Engineer: The target is the daunorubicin ABC transporter ATPase from Halobacteria: MTDETNESEIEESRANVRQTDAERSDHRSISTDNLTKEYDGTTAVDGLNLEVEPGTVYGFLGPNGAGKTTTIKMLTALIRPTSGSGRVAGISIIDREQLVEHIGYLPESPPIHEELTAREQLEYHGGLRGMGPAEIDERIESLLERLDLAADADDRIVTYSKGMRQKTGLIQAIMHEPDVVFLDEPTSGLDPRAARTVREVITELAASGTTVFLSTHILPVVERIATEVGILYEGELVEEGDPETLVERMETGDDSTLEDVFLDVTTTAE

The starting minibinder is: MKIRFLISSFFNEKIRKVLEEDFKEAVSFVNELYNNGDDDVDDVLPDLTSEEPDFLLYLVYLWYDSILKFLSSVFE

Backbone model:
Amino acid sequence: MTDETNESEIEESRANVRQTDAERSDHRSISTDNLTKEYDGTTAVDGLNLEVEPGTVYGFLGPNGAGKTTTIKMLTALIRPTSGSGRVAGISIIDREQLVEHIGYLPESPPIHEELTAREQLEYHGGLRGMGPAEIDERIESLLERLDLAADADDRIVTYSKGMRQKTGLIQAIMHEPDVVFLDEPTSGLDPRAARTVREVITELAASGTTVFLSTHILPVVERIATEVGILYEGELVEEGDPETLVERMETGDDSTLEDVFLDVTTTAE
Amino acid sequence: MKIRFLISSFFNEKIRKVLEEDFKEAVSFVNELYNNGDDDVDDVLPDLTSEEPDFLLYLVYLWYDSILKFLSSVFE
């Protein structure tokens, strides 16, 4: 049926251009529409509406228990939303098979085998990602050097500090060069030098065009590296905006909800 | 057999054994969720963040659709 061909040709032409432009502009973006997750009648994330532009470091700030990890798990398609929808890199979050190859994910505890060396772990992970042996060797050599792990790469991970384990997990999240990377508390509990190295790599990823979505309950992390901030409290996105403006508003206490967030997050480095 | 298991022929024996055990563990986990009488296994992963090892969740993240296809083929 080709009814309305004349009018439809004009509309189809405009719609096709908009669809093509949206797909190209969305390959590194994150968006949600009333994204919700409920567990046994308790709402963990309630009506979340996100718009994350390509190439930003989006800081998802909130106290522990605010719904940050649940949000990341929905956006990475590990769990399904109860209602609402989302798209990451132009792909619906319910299409896990397509989505997984375009994203990186670092959960709060790095997913590593302690009996392996870091090199062995990264070779294993690169193989899971379908990378060839030469590609794996080149990527992990570069990243191990950048994260100051090259000298330790052939030691068993069981001997690694928390910072060394987190760095290894970060390499796993980015070695396949994803369009969007999700980092759950990537610097929490790290010594200052390790935390700085991790923050520098995050900033470099964004400078190269990768979109970084990171969760944290530590306000200074947002202040140091986020280009945009979303504040999550009791499952709701209560504010979004420029890090400098939002931090000032939280500290002045002129908004009772932002004051509650300020009281519940960590306000000092370490 | 899944393509990612076939790729294991490029790894040394130690890594390949780890990969085989990881796949078995992930399959067992997803199969348990699928067989607990829930109609939608994606909706029944509610407490994985607080009590499941992050490594198991990461395996499920990477392998989930392959595991579902594998389980479907076994039960036909």
């Amino acid at each position: 049926m080709t009814d309305e061909t004349n009018e439809s040709e004009i509309e189809e032409s405009r719609a096709n251009v908009r669809q093509t432009d949206a797909e190209r502009s969305d390959h590194r973006s994150i968006s949600t529409d009333n994204l919700t997750k409920e567990y046994d009648g308790t709402t963990a994330v309630d009506g979340l509406n996100l718009e994350v532009e390509p190439g930003t470091v989006y800081g998802f700030l909130g106290p522990n228990g605010a719904g940050k990890t649940t949000t990341i798990k929905m956006l990475t398609a590990l769990i399904r939303p109860t209602s609402g929808s989302g798209r990451v890199a132009g792909i619906s979050i319910i299409d896990r098979e397509q989505l997984v190859e375009h994203i990186g994910y670092l959960p709060e505890s790095p997913p590593i085998h302690e009996e392996l060396t870091a090199r062995e772990q990264l070779e294993y992970h690169g193989g899971l990602r379908g990378m060839g042996p030469a590609e794996i060797d080149e990527r992990i050599e570069s990243l191990l050097e950048r994260l100051d792990l090259a000298a330790d790469a052939d030691d068993r991970i069981v001997t690694y500090s928390k910072g060394m384990r987190q760095k290894t997990g970060l390499i796993q999240a980015i070695m396949h060069e994803p369009d969007v990377v999700f980092l759950d508390e990537p610097t929490s509990g790290l010594d200052p030098r390790a935390a700085r190295t991790v923050r520098e790599v995050i900033t470099e990823l964004a400078a190269s065009g990768t979109t970084v979505f990171l969760s944290t309950h530590i306000l200074p992390v947002v202040e140091r590296i986020a280009t945009e901030v979303g504040i999550l409290y009791e499952g709701e996105l209560v504010e979004e905006g420029d890090p400098e403006t939002l931090v000032e508003r939280m500290e002045t206490g002129d908004d009772s909800t932002l004051e509650d967030v300020f009281l519940d997050v960590t306000t000092t480095a370490e | 057999m899944k393509i990612r298991f076939l790729i294991s022929s490029f790894f040394n024996e130690k890594i390949r054994k780890v990969l085989e055990e990881d796949f078995k563990e992930a399959v067992s986990f997803v199969n348990e969720l699928y067989n607990n009488g829930d109609d939608d296994v994606d909706d029944v992963l509610p407490d994985l963040t607080s009590e499941e090892p992050d490594f198991l969740l990461y395996l499920v993240y990477l392998w989930y659709d392959s595991i579902l296809k594998f389980l479907s083929s076994v039960f036909e």

All structures and binding effects here are computed predictions, not measurements.

Do the binder replacements aspartate 42 to glutamate and valine 60 to isoleucine weaken or strengthen the association?

Analyst: Neither, by prediction, so the starting design remains our template. In binder helix 3, Asp42 forms a salt bridge with target Arg80, which the longer glutamate only grazes. Position 60, in helix 4, makes no lasting contact either way.

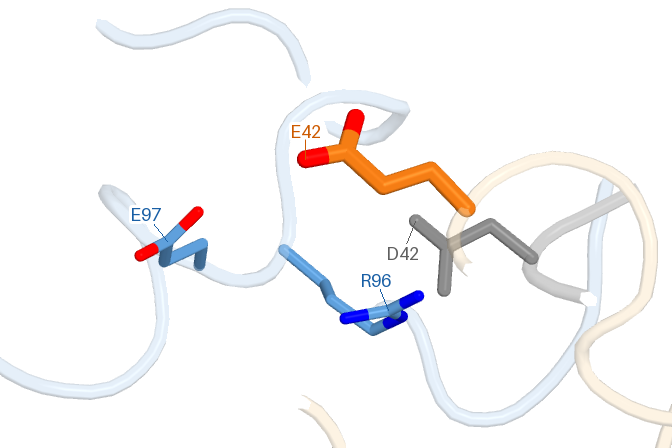
Aspartate 42 to glutamate near target Arg96 and Glu97, with the old side chain gray, the new orange and target residues blue. The close-ups each come from a single predicted structure, whose polar contacts are dashed; the discussion ignores those that don't recur across predictions.

Engineer: Would lysine 14 to arginine and leucine 19 to methionine, both in helix 2, help or hurt?

Analyst: Neither, really, in the model; the template stays. The pose shifts, but Met19 still meets target Tyr124. Arg14 keeps the salt bridge to target Glu120, while losing a hydrogen bond to the target's Glu115 backbone and approaching its positive Arg156.

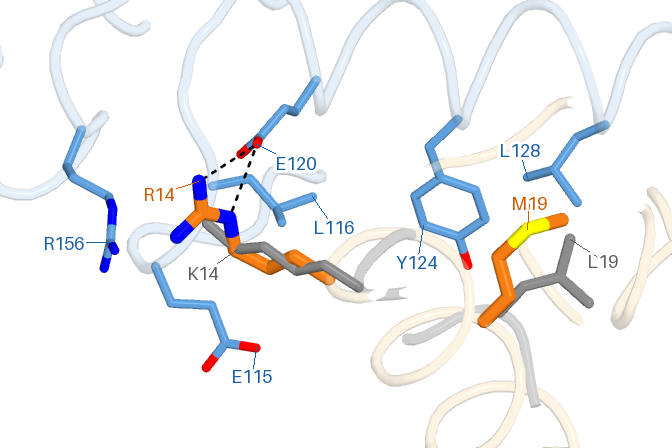
Lysine 14 to arginine and leucine 19 to methionine, with target Glu120, Tyr124 and Arg156.

Engineer: Is phenylalanine 11 to arginine with aspartate 42 to phenylalanine an upgrade or a downgrade?

Analyst: A predicted upgrade, and the new template. Phe42 trades the salt bridge for packing against target Leu78 and Arg96, plausibly covering their hydrocarbon portions. Loop position 11 goes from glancing contact to nothing steady. The pose shifts, bringing binder Leu6 and Phe10 onto the target. Neither replacement can be credited alone.

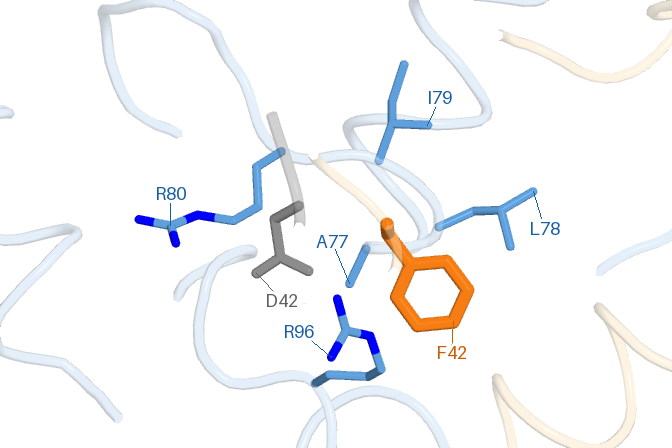
Aspartate 42 to phenylalanine, with target Leu78, Arg80 and Arg96.

Engineer: Does leucine 19 to arginine with glutamate 51 to aspartate make the association less stable?

Analyst: Yes, far less stable in the model, with no reliable pose. Loop residue Glu51 only brushes the target, whereas Leu19 rests on target Tyr124, so burying a charge there is the likelier problem.

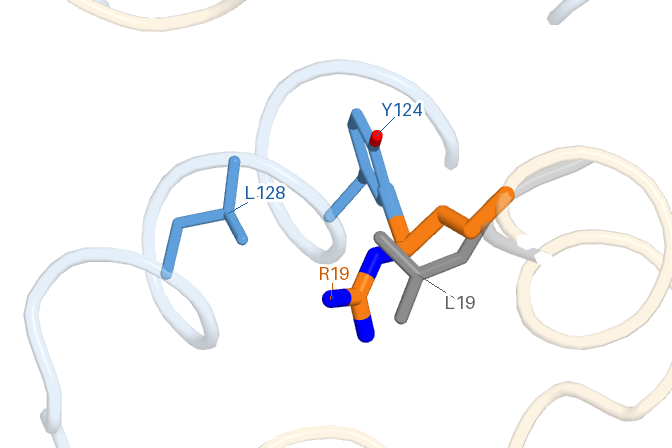
Leucine 19 to arginine, with target Tyr124 and Leu128.

Engineer: Does aspartate 22 to glutamine with phenylalanine 42 to asparagine give stronger binding than the template?

Analyst: No, predicted binding weakens sharply, and the binder's placement becomes uncertain. In the template, helix 2's Asp22 hydrogen-bonds to target His113 and Tyr124. The longer, neutral glutamine may disrupt that, while asparagine lacks Phe42's broad packing surface.

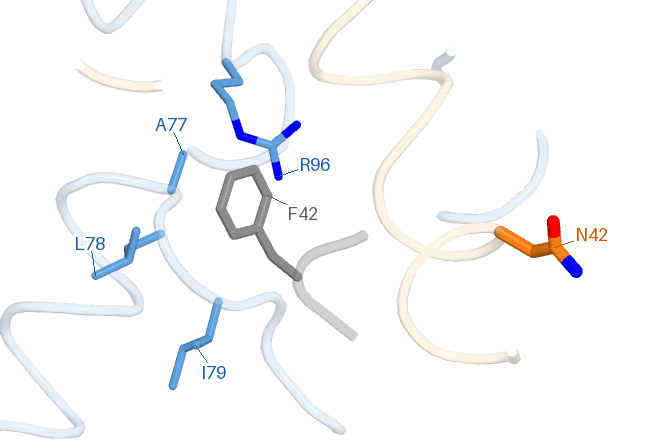
Phenylalanine 42 to asparagine, overlaid on the template's pose beside target Leu78 and Arg96.

Engineer: Does the variant with leucine 19 to asparagine and phenylalanine 23 to tryptophan weaken or strengthen the association?

Analyst: It greatly weakens the modelled association, leaving no dependable pose. The original helix 2 residues cover target Tyr124 and Leu128, respectively. Asparagine may be too polar for that patch, or tryptophan too bulky.

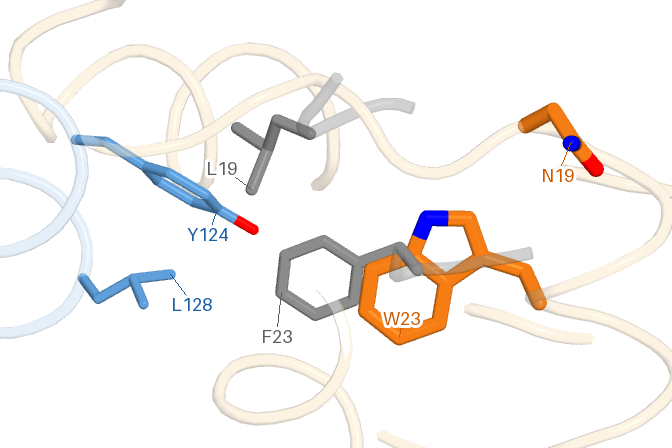
Leucine 19 to asparagine and phenylalanine 23 to tryptophan, overlaid on the template's pose beside target Tyr124 and Leu128.

Engineer: Would isoleucine 15 to lysine with valine 18 to isoleucine help or hurt?

Analyst: Hurt badly, by prediction; no convincing arrangement emerges. In helix 2, Ile15 lies against target Glu120, Glu123 and Tyr124, and Val18 against target His113 and Tyr124. Despite the nearby acids, lysine may spoil nonpolar packing, or the larger Ile18 may crowd the rings.

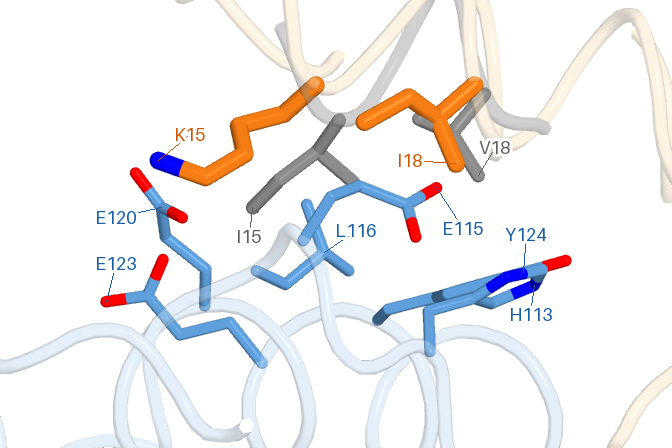
Isoleucine 15 to lysine and valine 18 to isoleucine, overlaid on the template's pose beside target His113, Glu120 and Tyr124.

Engineer: Is leucine 19 to methionine with glutamate 52 to leucine an upgrade or a downgrade?

Analyst: A computed upgrade, and both join the template. Flexible, nonpolar Met19 keeps the contact with target Tyr124, loop position 52 lets go of target Ser109, and binder Phe10 gains target Glu123. These contacts don't clearly explain the gain, and the earlier variant containing Met19 shows none.

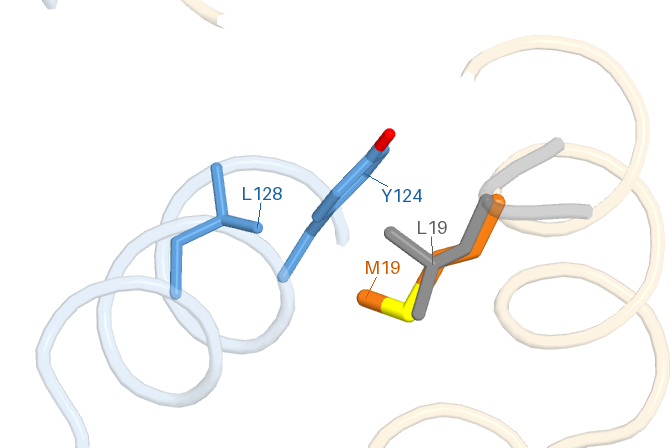
Leucine 19 to methionine, with target Tyr124 and Leu128.

Engineer: Do phenylalanine 55 to proline and tyrosine 61 to arginine, both in helix 4, make the association less stable?

Analyst: Yes, predicted stability falls. Proline loses the ring's contacts with target Ile112, His113 and Tyr124, and may distort the helix. Arg61 gives up tyrosine's hydrogen bond to the target's Thr76 backbone and puts positive charge beside target Arg96.

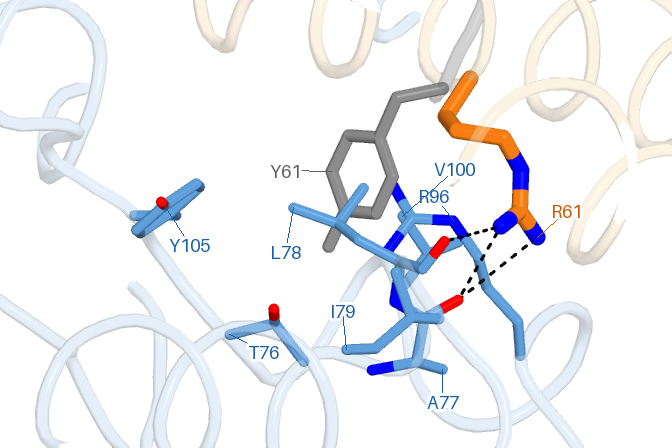
Tyrosine 61 to arginine, with target Thr76, Leu78 and Arg96.

Engineer: Does tyrosine 61 to histidine with aspartate 65 to tryptophan bring stronger binding?

Analyst: No, modelled binding is much weaker, and the pose shifts. The smaller His61 touches target Thr76 but loses the hydrogen bond, along with target Leu78, Val100 and Tyr105. A turn further along helix 4, tryptophan cannot replace Asp65's salt bridge to target Arg96.

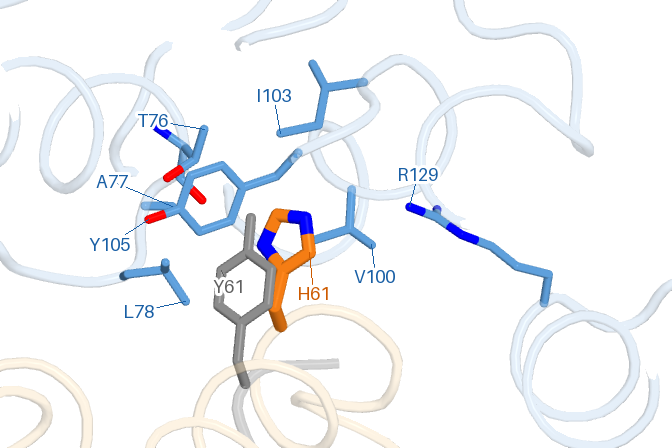
Tyrosine 61 to histidine, with target Thr76, Val100 and Tyr105.

Engineer: Do threonine 49 to aspartate and phenylalanine 55 to tyrosine weaken or strengthen the association?

Analyst: They are predicted to weaken it severely. Loop residue Asp49 picks up target Tyr39, but Tyr55 retains only target Pro111, and binder Phe23 and Leu59 leave target Leu128. Perhaps the added hydroxyl doesn't fit the site phenylalanine occupies.

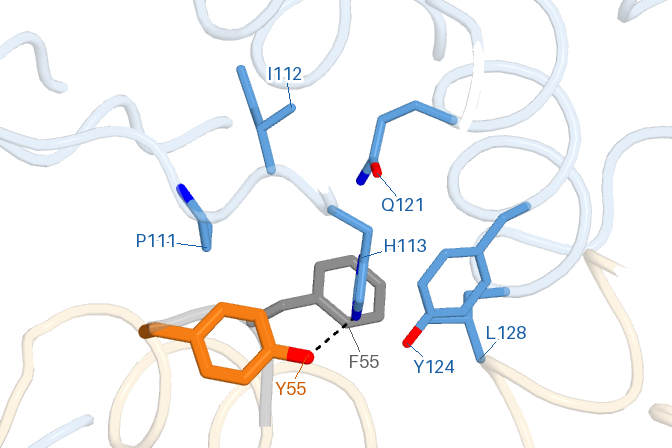
Phenylalanine 55 to tyrosine, with target Pro111, Ile112, His113 and Tyr124.

Engineer: Would phenylalanine 10 to asparagine with phenylalanine 42 to aspartate help or hurt?

Analyst: Hurt, in the model. Loop residue Phe10 covers target Glu123, Tyr124 and Gly127, and Phe42 now leans on target Arg80 and Arg96. Both smaller, polar replacements merely skim the surface. New salt bridges from binder Arg11 to target Glu123 and Asp137 apparently don't compensate.

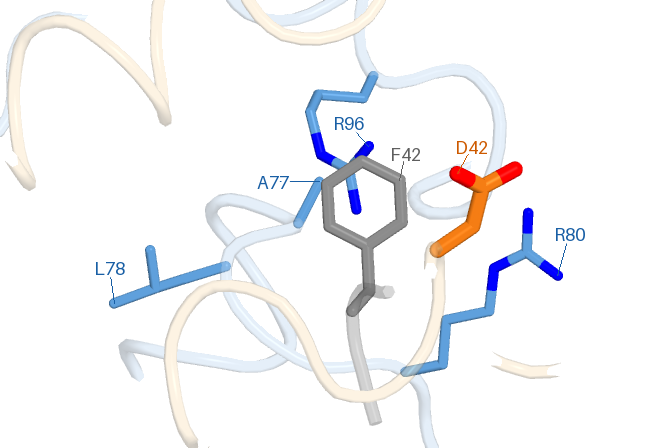
Phenylalanine 42 to aspartate, with target Arg80 and Arg96.

Engineer: Is phenylalanine 10 to methionine with isoleucine 15 to valine an upgrade or a downgrade?

Analyst: An upgrade in predicted binding, so this becomes the template. Met10 makes only light contact, while Val15 preserves packing against target Glu120 and Tyr124. Binder Arg11 now reaches target Pro133 and pairs with target Asp137. Slimmer nonpolar side chains may let the loop settle, though their contributions can't be separated.

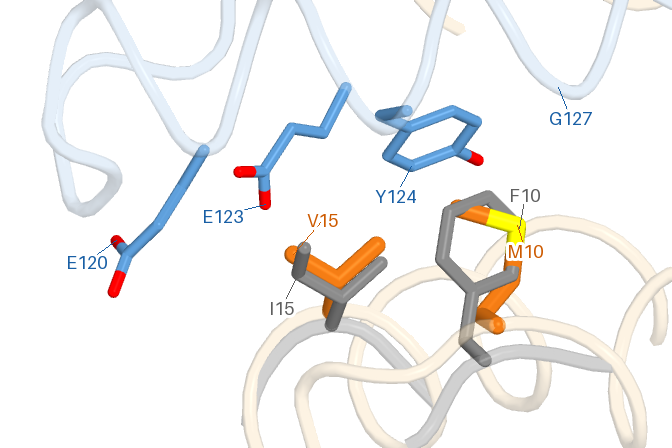
Isoleucine 15 to valine and phenylalanine 10 to methionine, with target Glu120, Glu123, Tyr124 and Gly127.

Engineer: Does methionine 19 to leucine with leucine 62 to phenylalanine make the association less stable?

Analyst: Yes, computed stability drops steeply. Position 19 still meets target Tyr124. In helix 4, Phe62 presses on target Val100, which leucine only grazes, but binder Asp54 loses its hydrogen bond to target Ser109, and Phe55 leaves target Pro111 and Ile112. The ring may wedge the helix away.

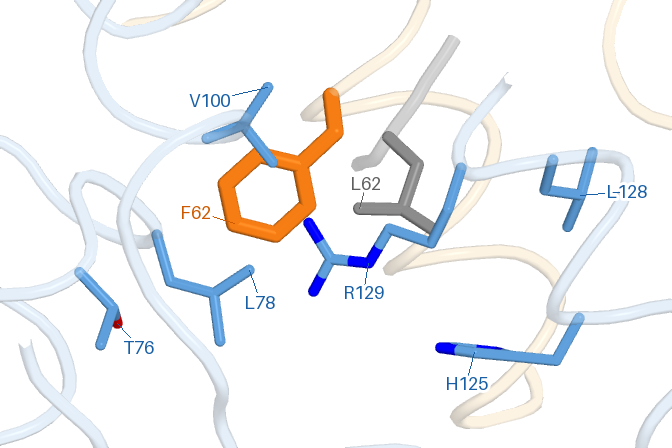
Leucine 62 to phenylalanine, with target Val100, His125 and Arg129.

Engineer: Does lysine 14 to arginine with leucine 62 to phenylalanine bind more strongly than the template?

Analyst: No, expected binding is far weaker. Arg14 keeps lysine's bonds to target Glu115 and Glu120 but nears target Arg156. Phe62 contacts target Val100, His125 and Arg129, yet binder Asp54 and Phe55 again lose contacts. That repetition points to Phe62, without isolating it.

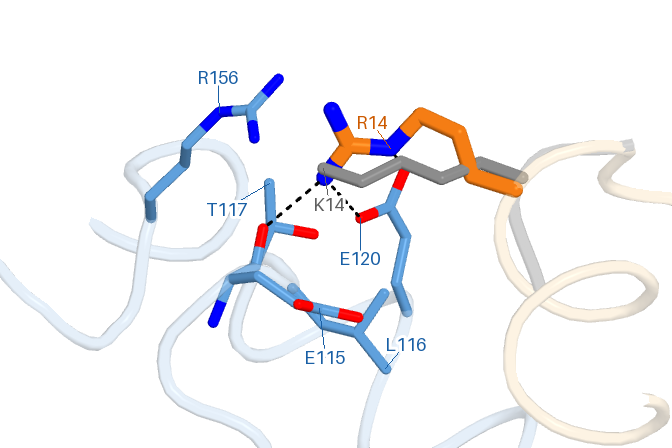
Lysine 14 to arginine, with target Glu115, Glu120 and Arg156.

Engineer: Which design comes out best overall?

Analyst: The template carrying Met10, Arg11, Val15, Met19, Phe42 and Leu52, predicted to bind far better than the start, with a confidently modelled interface: MKIRFLISSMRNEKVRKVMEEDFKEAVSFVNELYNNGDDDVFDVLPDLTSELPDFLLYLVYLWYDSILKFLSSVFE

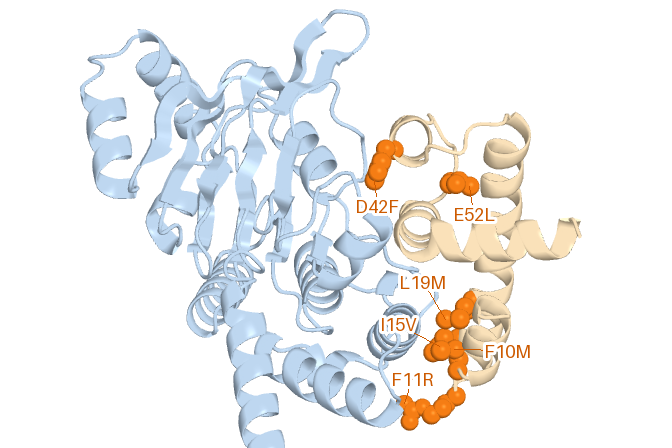
The final complex, with the target pale blue, the binder pale orange and side chains differing from the start as orange spheres.

Engineer: What does this target want from a binder?

Analyst: The predictions favor close, nonpolar coverage of target His113, Tyr124 and Leu128: valines at binder positions 15 and 18, methionine or leucine at 19, and phenylalanines at 23 and 55. Around target Thr76 and Arg96, they favor binder Tyr61, which both packs and hydrogen-bonds, and the aromatic Phe42.

Polar partners complete the interface: binder Lys14 with target Glu120, binder Asp22 with target His113 and Tyr124, binder Asp54 with target Ser109, binder Asp65 with target Arg96, and binder Arg11 with target Asp137.

Because replacements come in pairs, individual blame is inferred, but the predictions argue against polar or charged residues at binder positions 10, 15, 19 and 42, replacing Phe55 or Tyr61, and extra bulk at 62. Added contacts seem to count for little when they cost established ones.